# Redesigning a minibinder against an AsnC family regulator

Our target is an AsnC family transcriptional regulator from Lactobacillaceae.

Target sequence: MDQIDRTILGCLEHDARMSLKELSKQCFISAPAVSSRIARLKEHGYITGFHAAVDCEKLGYPIKAFVSLCLAPKDKEEFYPYVKGCRNVVGCDCVTGKYSQILTCRFKTTKDLDEFINDLQRFGETQTQIVFSTSVEPRSLVPADEE

Starting binder: GGAEAAREAYENAEALLRIAARNLRTARRNEDNGEFAQMIAQIEGDLRLIDLYEAPLEPDNRRKYRRRAKGLRKALRKLRKELKRRLREQRARS

In silico complex, binder last:
Amino acid sequence: MDQIDRTILGCLEHDARMSLKELSKQCFISAPAVSSRIARLKEHGYITGFHAAVDCEKLGYPIKAFVSLCLAPKDKEEFYPYVKGCRNVVGCDCVTGKYSQILTCRFKTTKDLDEFINDLQRFGETQTQIVFSTSVEPRSLVPADEE
Amino acid sequence: GGAEAAREAYENAEALLRIAARNLRTARRNEDNGEFAQMIAQIEGDLRLIDLYEAPLEPDNRRKYRRRAKGLRKALRKLRKELKRRLREQRARS
């Protein structure tokens, strides 16, 4: 990964639909060279995908919550397939501490959130944080320049 | 219609009461003083959100909702008193 690759990643984080012509201009290399570098970044797993960033509130999912779960080790084999199938779960992290799973969730209503929390009871104790505001939306990390 | 909208408003408001009540039960069972304090602060946030969902309720539902919210506030005050006791005990042992 060199400085040209880092510039490409920065441009794509800003606008994933930036044209090869514009990327070529920003990177001071040819459009075919940009295309080749993007293909290699994808092949080597530096770029894992291209996705639209969406406004969940405008899509009708204004409720954002973090649901922490105390998951017993014996329940892991059932839990992970279950949560992977939950469309309202947009992230699930295993963390240190008693509440070993943190689920990031989006729901249309507080009723839907409550129903989900009730369904989780079979896996263990939960604690729910409803988000008041998000100051920084999820974004890709752009590597720092190297000299 | 209007009746359906009123029912949905109460259902969504009532869900917040249940979420806060569950958070209270979870906090009560937590023996780590730092986590307990944090959970109490989060439940204070739940109560502010509960207050916001009161406004669209019809008068009868609003009265029922206020009574249940009052019960949660009383339970939270008990948790705050318990936290003060735990912190006094912690200082006494150190």
């Amino acid at each position: 990964m060199d400085q040209i690759d880092r510039t490409i990643l920065g441009c794509l984080e800003h606008d994933a639909r930036m044209s090869l012509k514009e990327l070529s201009k920003q990177c001071f290399i040819s459009a075919p060279a940009v295309s080749s570098r993007i293909a290699r970044l994808k092949e080597h797993g530096y770029i894992t995908g291209f996705h639209a960033a969406v406004d969940c509130e405008k899509l009708g999912y204004p409720i954002k919550a973090f649901v922490s779960l105390c998951l017993a080790p014996k329940d892991k084999e059932e839990f992970y397939p279950y949560v992977k199938g939950c469309r309202n779960v947009v992230g699930c992290d295993c963390v240190t501490g008693k509440y070993s799973q943190i689920l990031t969730c989006r729901f249309k209503t507080t009723k839907d959130l409550d129903e989900f929390i009730n369904d989780l009871q079979r896996f263990g104790e939960t604690q729910t944080q409803i988000v008041f505001s998000t100051s920084v939306e999820p974004r890709s990390l752009v590597p720092a320049d190297e000299e | 219609g209007g009746a359906e909208a009123a029912r949905e408003a109460y259902e969504n408001a009532e869900a917040l009461l249940r979420i806060a009540a569950r958070n209270l039960r979870t906090a009560r069972r937590n023996e780590d003083n730092g986590e307990f304090a944090q959970m109490i602060a989060q439940i204070e946030g739940d109560l502010r959100l509960i207050d916001l969902y009161e406004a669209p309720l019809e008068p009868d539902n609003r009265r029922k909702y206020r009574r249940r919210a009052k019960g949660l506030r009383k339970a939270l005050r008990k948790l705050r008193k318990e936290l003060k006791r735990r912190l006094r005990e912690q200082r006494a042992r150190s």

Every structure and binding outcome we discuss is computed rather than measured.

## Ala15 to Arg and Gly45 to Lys

We begin with two replacements in the binder. Ala15, on helix 1, rests against the target's Thr110, Lys111 and Asp114, while Gly45, on helix 2, grazes target Phe132.

Predicted affinity decreases sharply, and we keep the starting design as the parent sequence. No reliable bound arrangement emerges. Long, charged side chains may not fit these spaces, though either could be responsible.

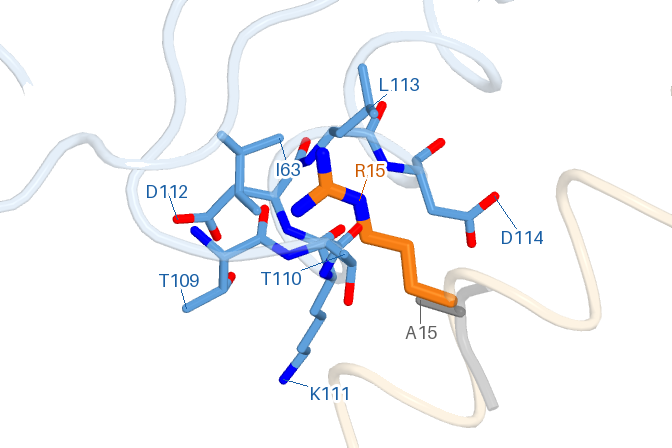
Ala15 to Arg, overlaid on the parent's pose, with the old side chain gray, the new one orange, and target residues including Thr110, Lys111 and Asp114 blue. Only one of the repeated predictions is pictured each time, with dashes for its possible hydrogen bonds; some don't hold up in repeat predictions, and the text doesn't count them.

## Glu14 to Met and Thr26 to Ser

On helix 1, Glu14 has no lasting target contact. Thr26 lies against the target's Tyr99, Glu125 and Gln127 and hydrogen-bonds to its Thr126 backbone.

This mutant is predicted to bind more tightly and becomes the parent sequence. Ser26 keeps the backbone bond and adds a hydrogen bond to target Glu125, while Met14 stays unengaged. The smaller serine may position its hydroxyl more easily, but we cannot separate the two replacements.

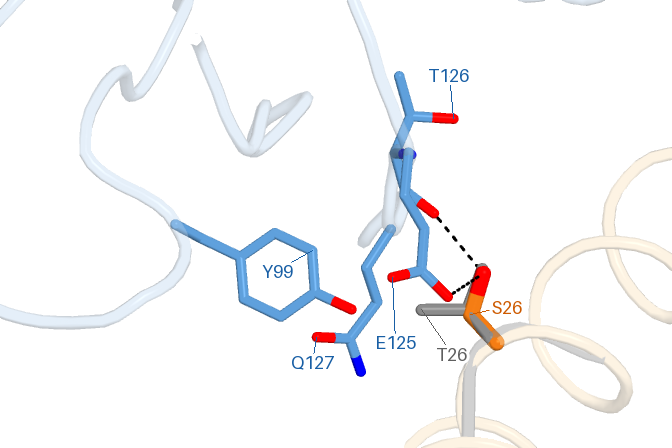
Thr26 to Ser beside target Tyr99, Glu125, Thr126 and Gln127.

## Arg18 to Lys and Arg22 to Leu

Both of these helix 1 arginines form salt bridges with target Asp114, and Arg22 also touches target Ile117.

We see a large decrease in predicted affinity, with no dependable docking. Lysine preserves the positive charge and leucine does not, so I suspect position 22, although this pair cannot establish that.

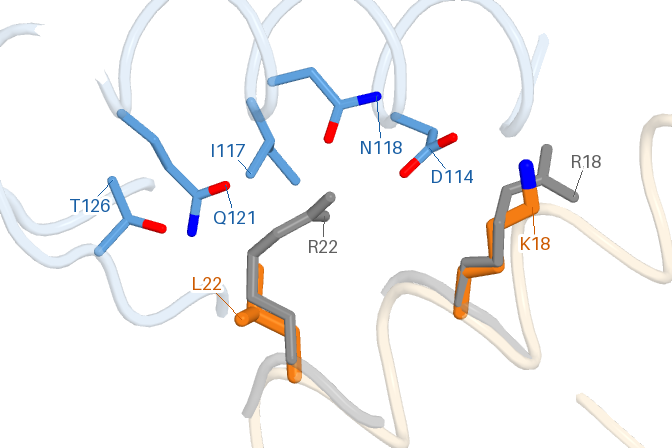
Arg18 to Lys and Arg22 to Leu near target Asp114, Ile117, Asn118 and Gln121.

## Gln42 to Ile and Leu49 to Glu

Over on helix 2, Gln42 hydrogen-bonds to target Gln127 and leans on Gln129. Leu49 sits against the target's Ile130 and Phe132.

The mutant is predicted to bind far more weakly, and its placement is uncertain. Isoleucine cannot supply glutamine's hydrogen bond, and glutamate brings charge to a hydrophobic patch. Both are plausible costs.

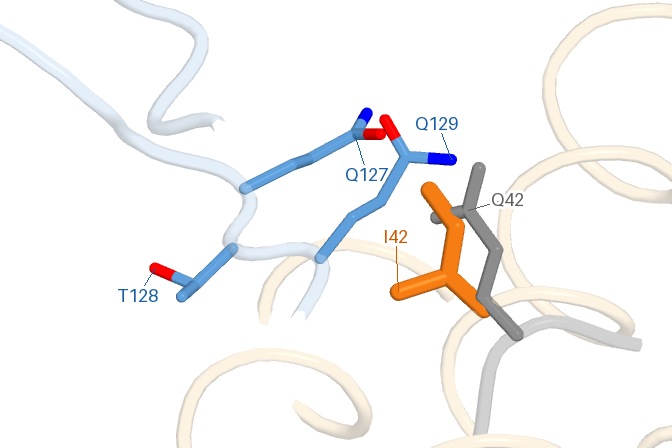
Gln42 to Ile beside target Gln127, Thr128 and Gln129.

## Ala15 to His and Ile19 to Thr

Back on helix 1, Ala15 meets target Thr110, Lys111 and Asp114. One turn along, Ile19 nestles among the target's Leu113, Asp114, Ile117 and Thr128.

Predicted affinity decreases steeply, and no convincing complex forms. Histidine may crowd alanine's space, while the shorter, polar threonine may give up hydrophobic packing.

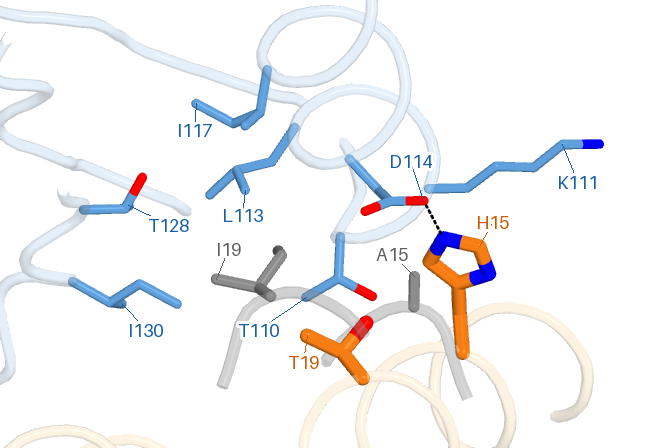
Ala15 to His and Ile19 to Thr near target Thr110, Leu113, Asp114 and Ile117.

## Ala20 to Val and Pro56 to Ala

Neither Ala20, on helix 1, nor Pro56, on helix 2, touches the target consistently.

Here predicted affinity increases, and both replacements enter the parent sequence. The new residues also lack steady target partners, so contacts do not explain the gain. Alanine suits a helix better than proline, and valine might improve internal packing, but these are conjectures.

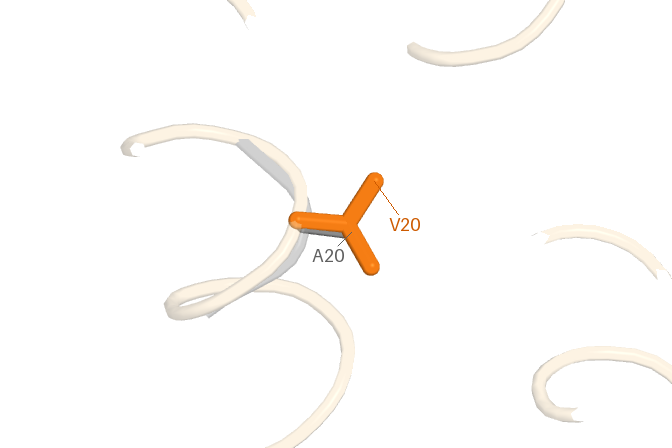
Ala20 to Val, with no target residue close enough to draw.

## Tyr53 to Glu and Arg66 to Lys

Tyr53, on helix 2, rests on target Thr110. Arg66, on helix 3, has no regular partner on the target.

This pair is predicted to bind much more weakly. Neither new residue holds a target contact, and the binder's Met39 and Gln42 lose packing, although its Asn30 gains hydrogen bonds. Losing the aromatic ring seems a likelier cause than the conservative change on helix 3.

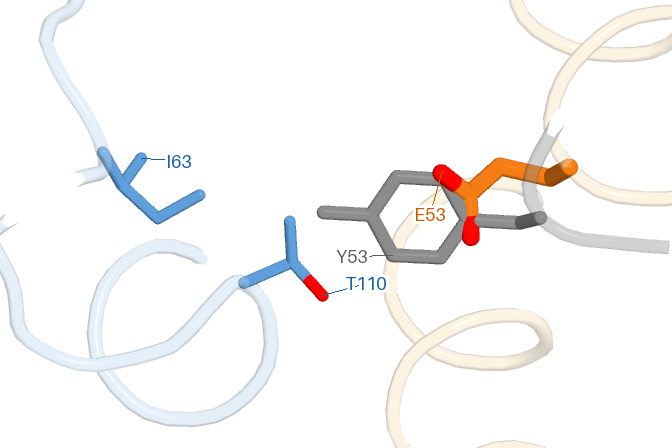
Tyr53 to Glu near target Ile63 and Thr110.

## Ser26 to Asp and Tyr53 to Phe

The binder's Ser26 hydrogen-bonds to the backbone of target Thr126, and its Tyr53 lies against target Thr110.

The result is a large decrease in predicted affinity, without a trustworthy bound structure. Aspartate may be repelled by nearby target Glu125, though the missing tyrosine hydroxyl could also matter.

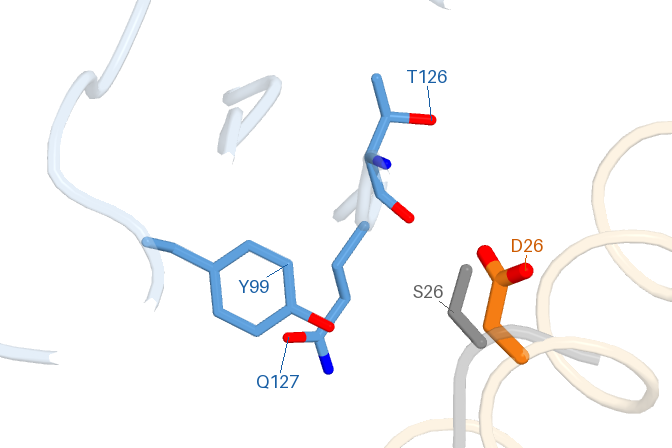
Ser26 to Asp beside target Tyr99, Thr126 and Gln127.

## Arg22 to His

In the current parent sequence, Arg22 lies along target Ile117 and Gln121 and hydrogen-bonds to the target's Asn118 and Gln121.

With histidine, the design is predicted to bind more weakly. His22 bonds to target Gln121 and Thr126 but loses the packing and the link to Asn118. Arginine's reach apparently offers something a short polar ring cannot replace.

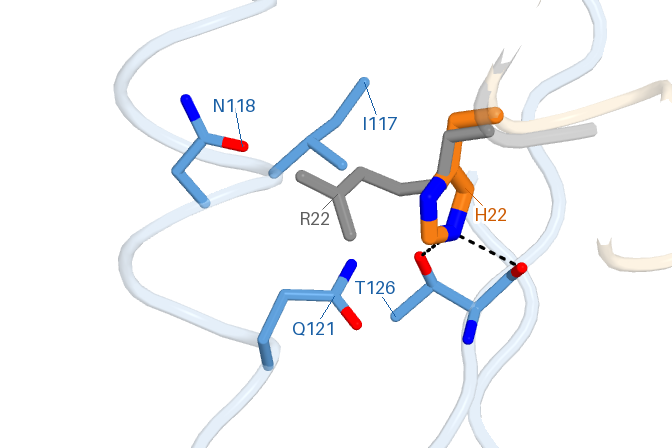
Arg22 to His among target Ile117, Asn118, Gln121 and Thr126.

## Tyr10 to Leu

Now consider Tyr10, early in helix 1, which makes no sustained contact with the target.

Predicted affinity increases, so we carry leucine forward in the parent sequence. Leu10 has no steady target contact either. Farther along, binder Ser26 trades its bond to target Thr126 for one to Tyr99, and binder Asn30 gains bonds to target Lys98 and Tyr99, while helix 2 loses some packing. The effect looks indirect, perhaps a shift in how the helices settle.

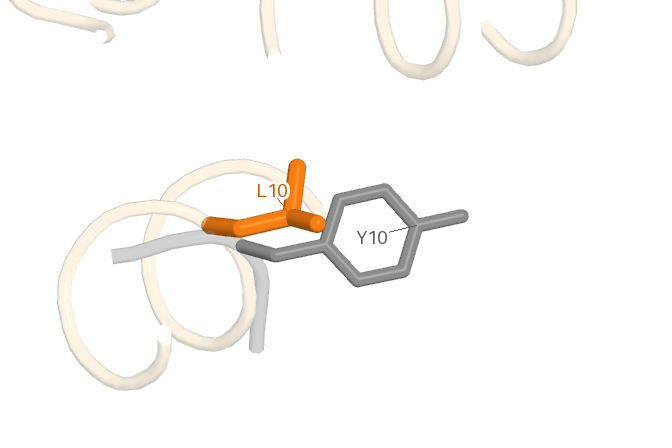
Tyr10 to Leu, with no target residue near enough to show.

## Asn23 to Ser

Asn23, on helix 1, presses against target Thr128 and hydrogen-bonds to its backbone.

This single replacement decreases predicted affinity greatly. Ser23 holds no target contact, and binder Ile19 loses touch with Thr128 too. Serine is probably too short to reach the target strand, and new contacts elsewhere do not compensate.

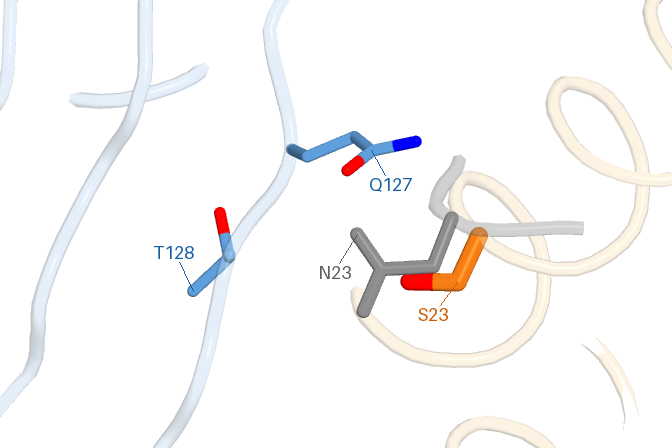
Asn23 to Ser beside target Gln127 and Thr128.

## Asn30 to Glu and Leu49 to Ile

Asn30, on helix 1, hydrogen-bonds to the target's Lys98, Tyr99 and Glu125. Binder Leu49 covers target Ile130 and Phe132.

The mutant is predicted to bind more weakly. Glu30 gains a salt bridge to Lys98 and keeps the Tyr99 bond but loses Glu125, while Ile49 retains leucine's partners. Repulsion from Glu125 may outweigh the salt bridge, or isoleucine's branching may fit less well.

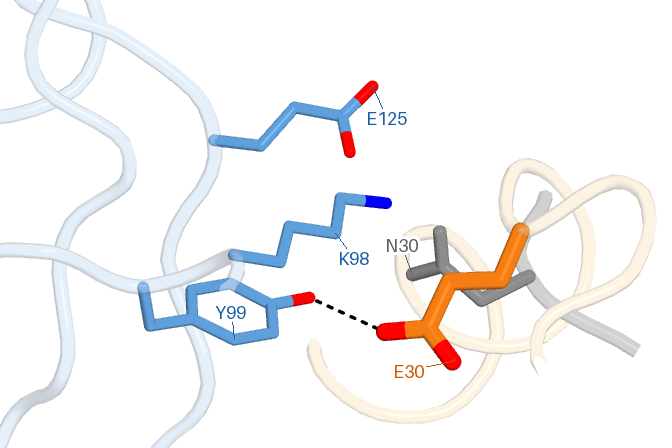
Asn30 to Glu among target Lys98, Tyr99 and Glu125.

## Asn12 to Leu

Asn12, on helix 1, touches target Thr109 and makes backbone-mediated hydrogen bonds with target Thr110 and Lys111.

Predicted affinity decreases markedly, and the binder has no well-defined position. Leucine is similar in size, but its side chain cannot hydrogen-bond, which suggests that the amide anchors this end of the interface.

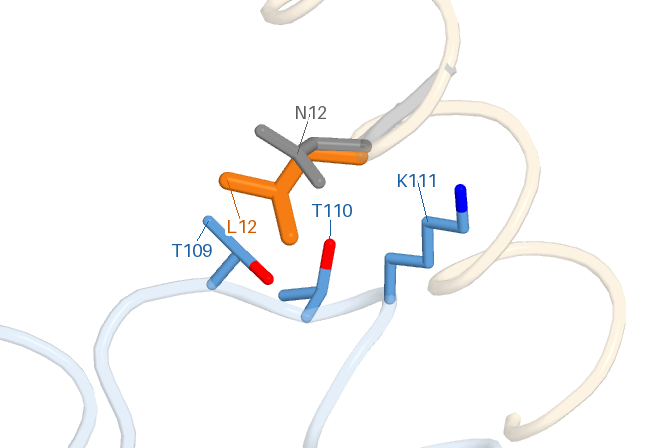
Asn12 to Leu, overlaid on the parent's pose, near target Thr109, Thr110 and Lys111.

## Gly45 to Phe

Gly45, on helix 2, only brushes target Phe132. What does an aromatic ring do here?

The design is predicted to bind far more weakly. Yet Phe45 does pack against Phe132, and other contacts appear, so contacts alone do not explain the loss. The bulk may disturb how helix 2 sits.

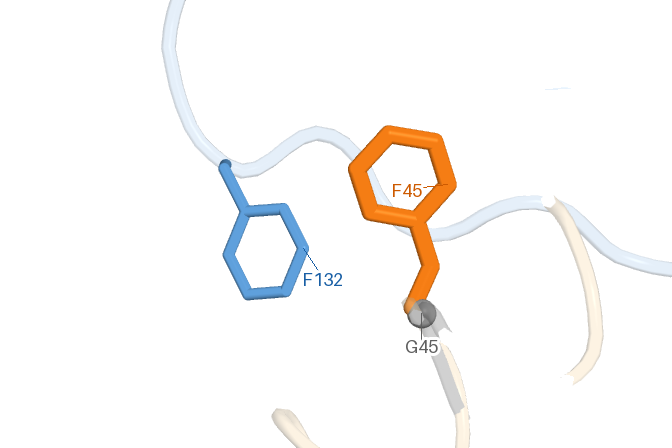
Gly45 to Phe beside target Phe132.

## Gly45 to Ser and Arg48 to Lys

We stay with target Phe132, which the binder's Gly45 skims and its Arg48 leans against.

Predicted affinity is essentially unchanged, and we keep the parent sequence. Both Ser45 and Lys48 contact Phe132. Taken with the lysine and phenylalanine mutants at position 45, this suggests room there for only a small residue.

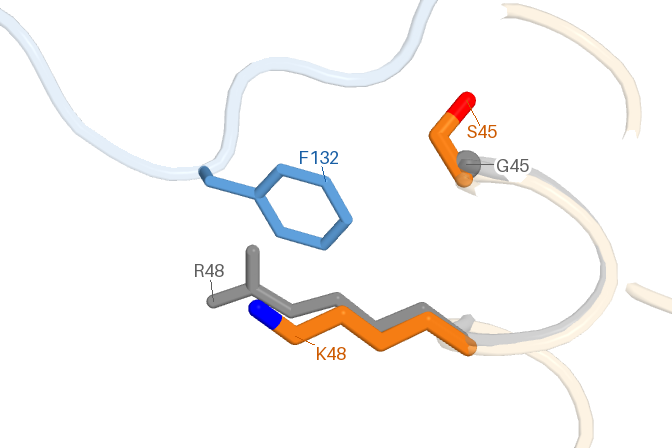
Gly45 to Ser and Arg48 to Lys around target Phe132.

## Ser26 to Gln and Leu49 to Phe

Binder Ser26 now hydrogen-bonds to target Tyr99 and Glu125, while binder Leu49 meets target Ile130 and Phe132.

Together, these replacements decrease predicted affinity. Gln26 still touches Glu125 but loses serine's hydrogen bonds, and binder Asn30 loses its own bond to Glu125. Phe49 keeps the same partners. Glutamine may be too long for this polar cluster, though the larger ring could contribute.

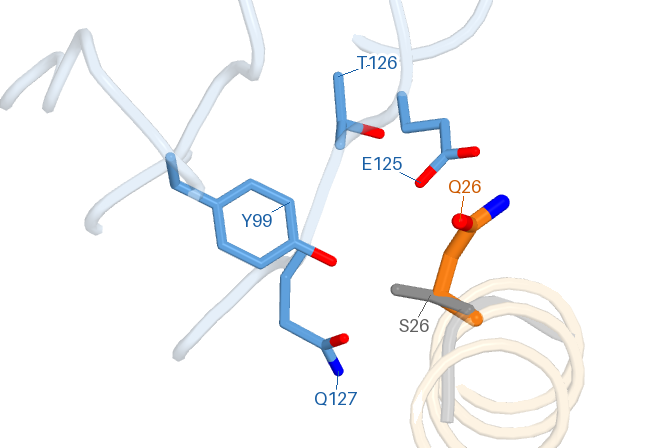
Ser26 to Gln near target Tyr99, Glu125, Thr126 and Gln127.

## Leu16 to Asn and Arg29 to Lys

These helix 1 residues make only glancing contacts: Leu16 with target Thr110 and Ile130, and Arg29 with target Glu125.

The mutant is predicted to bind much more weakly, with no reliable docked structure. Such light contacts hardly explain that. Perhaps Leu16 supports the binder's hydrophobic core, but its effect is not isolated.

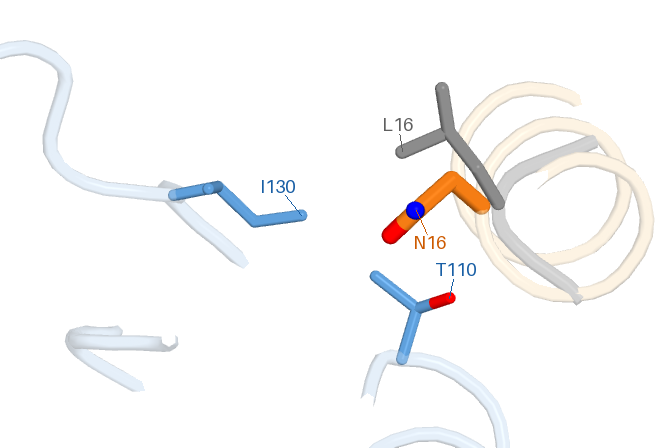
Leu16 to Asn, overlaid on the parent's pose, near target Thr110 and Ile130.

## Arg22 to Ser and Gln42 to Ser

Binder Arg22 hydrogen-bonds to target Asn118 and Gln121, and binder Gln42 to the backbone of target Thr128.

Predicted affinity decreases, so the parent sequence stands. Ser22 keeps only the Gln121 bond, and Ser42 has no steady target partner. Lost reach at either position could account for this.

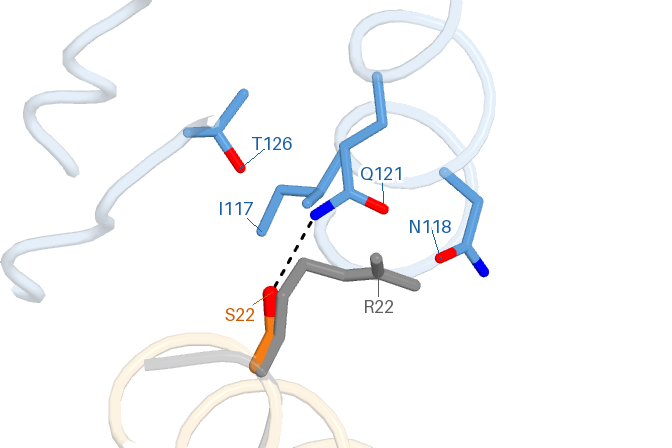
Arg22 to Ser near target Ile117, Asn118, Gln121 and Thr126.

## Glu14 to Met, Thr26 to Ser, Ala20 to Val, Pro56 to Ala and Tyr10 to Leu together

Our best design carries these replacements and is predicted to bind far more tightly than the start, with a confidently modelled interface. Of its new residues, only Ser26 steadily touches the target.

Final binder: GGAEAAREALENAMALLRIVARNLRSARRNEDNGEFAQMIAQIEGDLRLIDLYEAALEPDNRRKYRRRAKGLRKALRKLRKELKRRLREQRARS

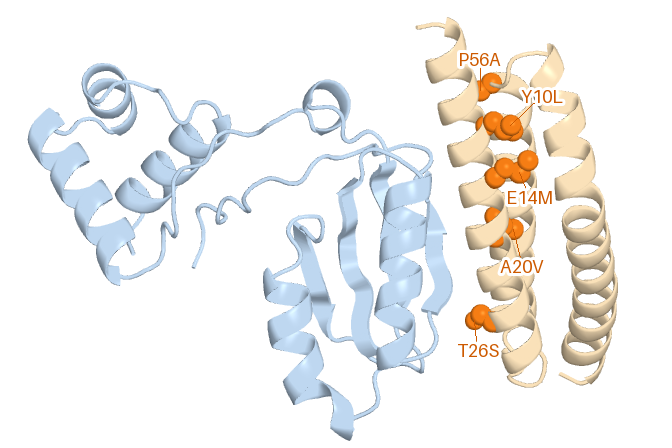
The final complex, with the target pale blue, the binder pale orange and the replaced side chains as orange spheres.

So what does this target want? On binder helix 1, the predictions favor Asn12 and Asn23 for bonding to the target backbone, and a long, polar Arg22. Single replacements support each of these. Paired mutants point more tentatively to a small Ala15, a hydrophobic Ile19, and compact, neutral Ser26 and Asn30 beside target Tyr99 and Glu125. Binder Arg18 supplies a salt bridge to target Asp114.

On helix 2, the predictions favor Gln42 reaching the target strand, Tyr53 against target Thr110, and Arg48, Leu49 and Leu52 around target Phe132, with position 45 kept small. They argue against bulk at binder positions 15 and 45, against shortening the polar anchors and, less certainly, against acidic residues facing target Glu125 or the hydrophobic patch at its Ile130 and Phe132.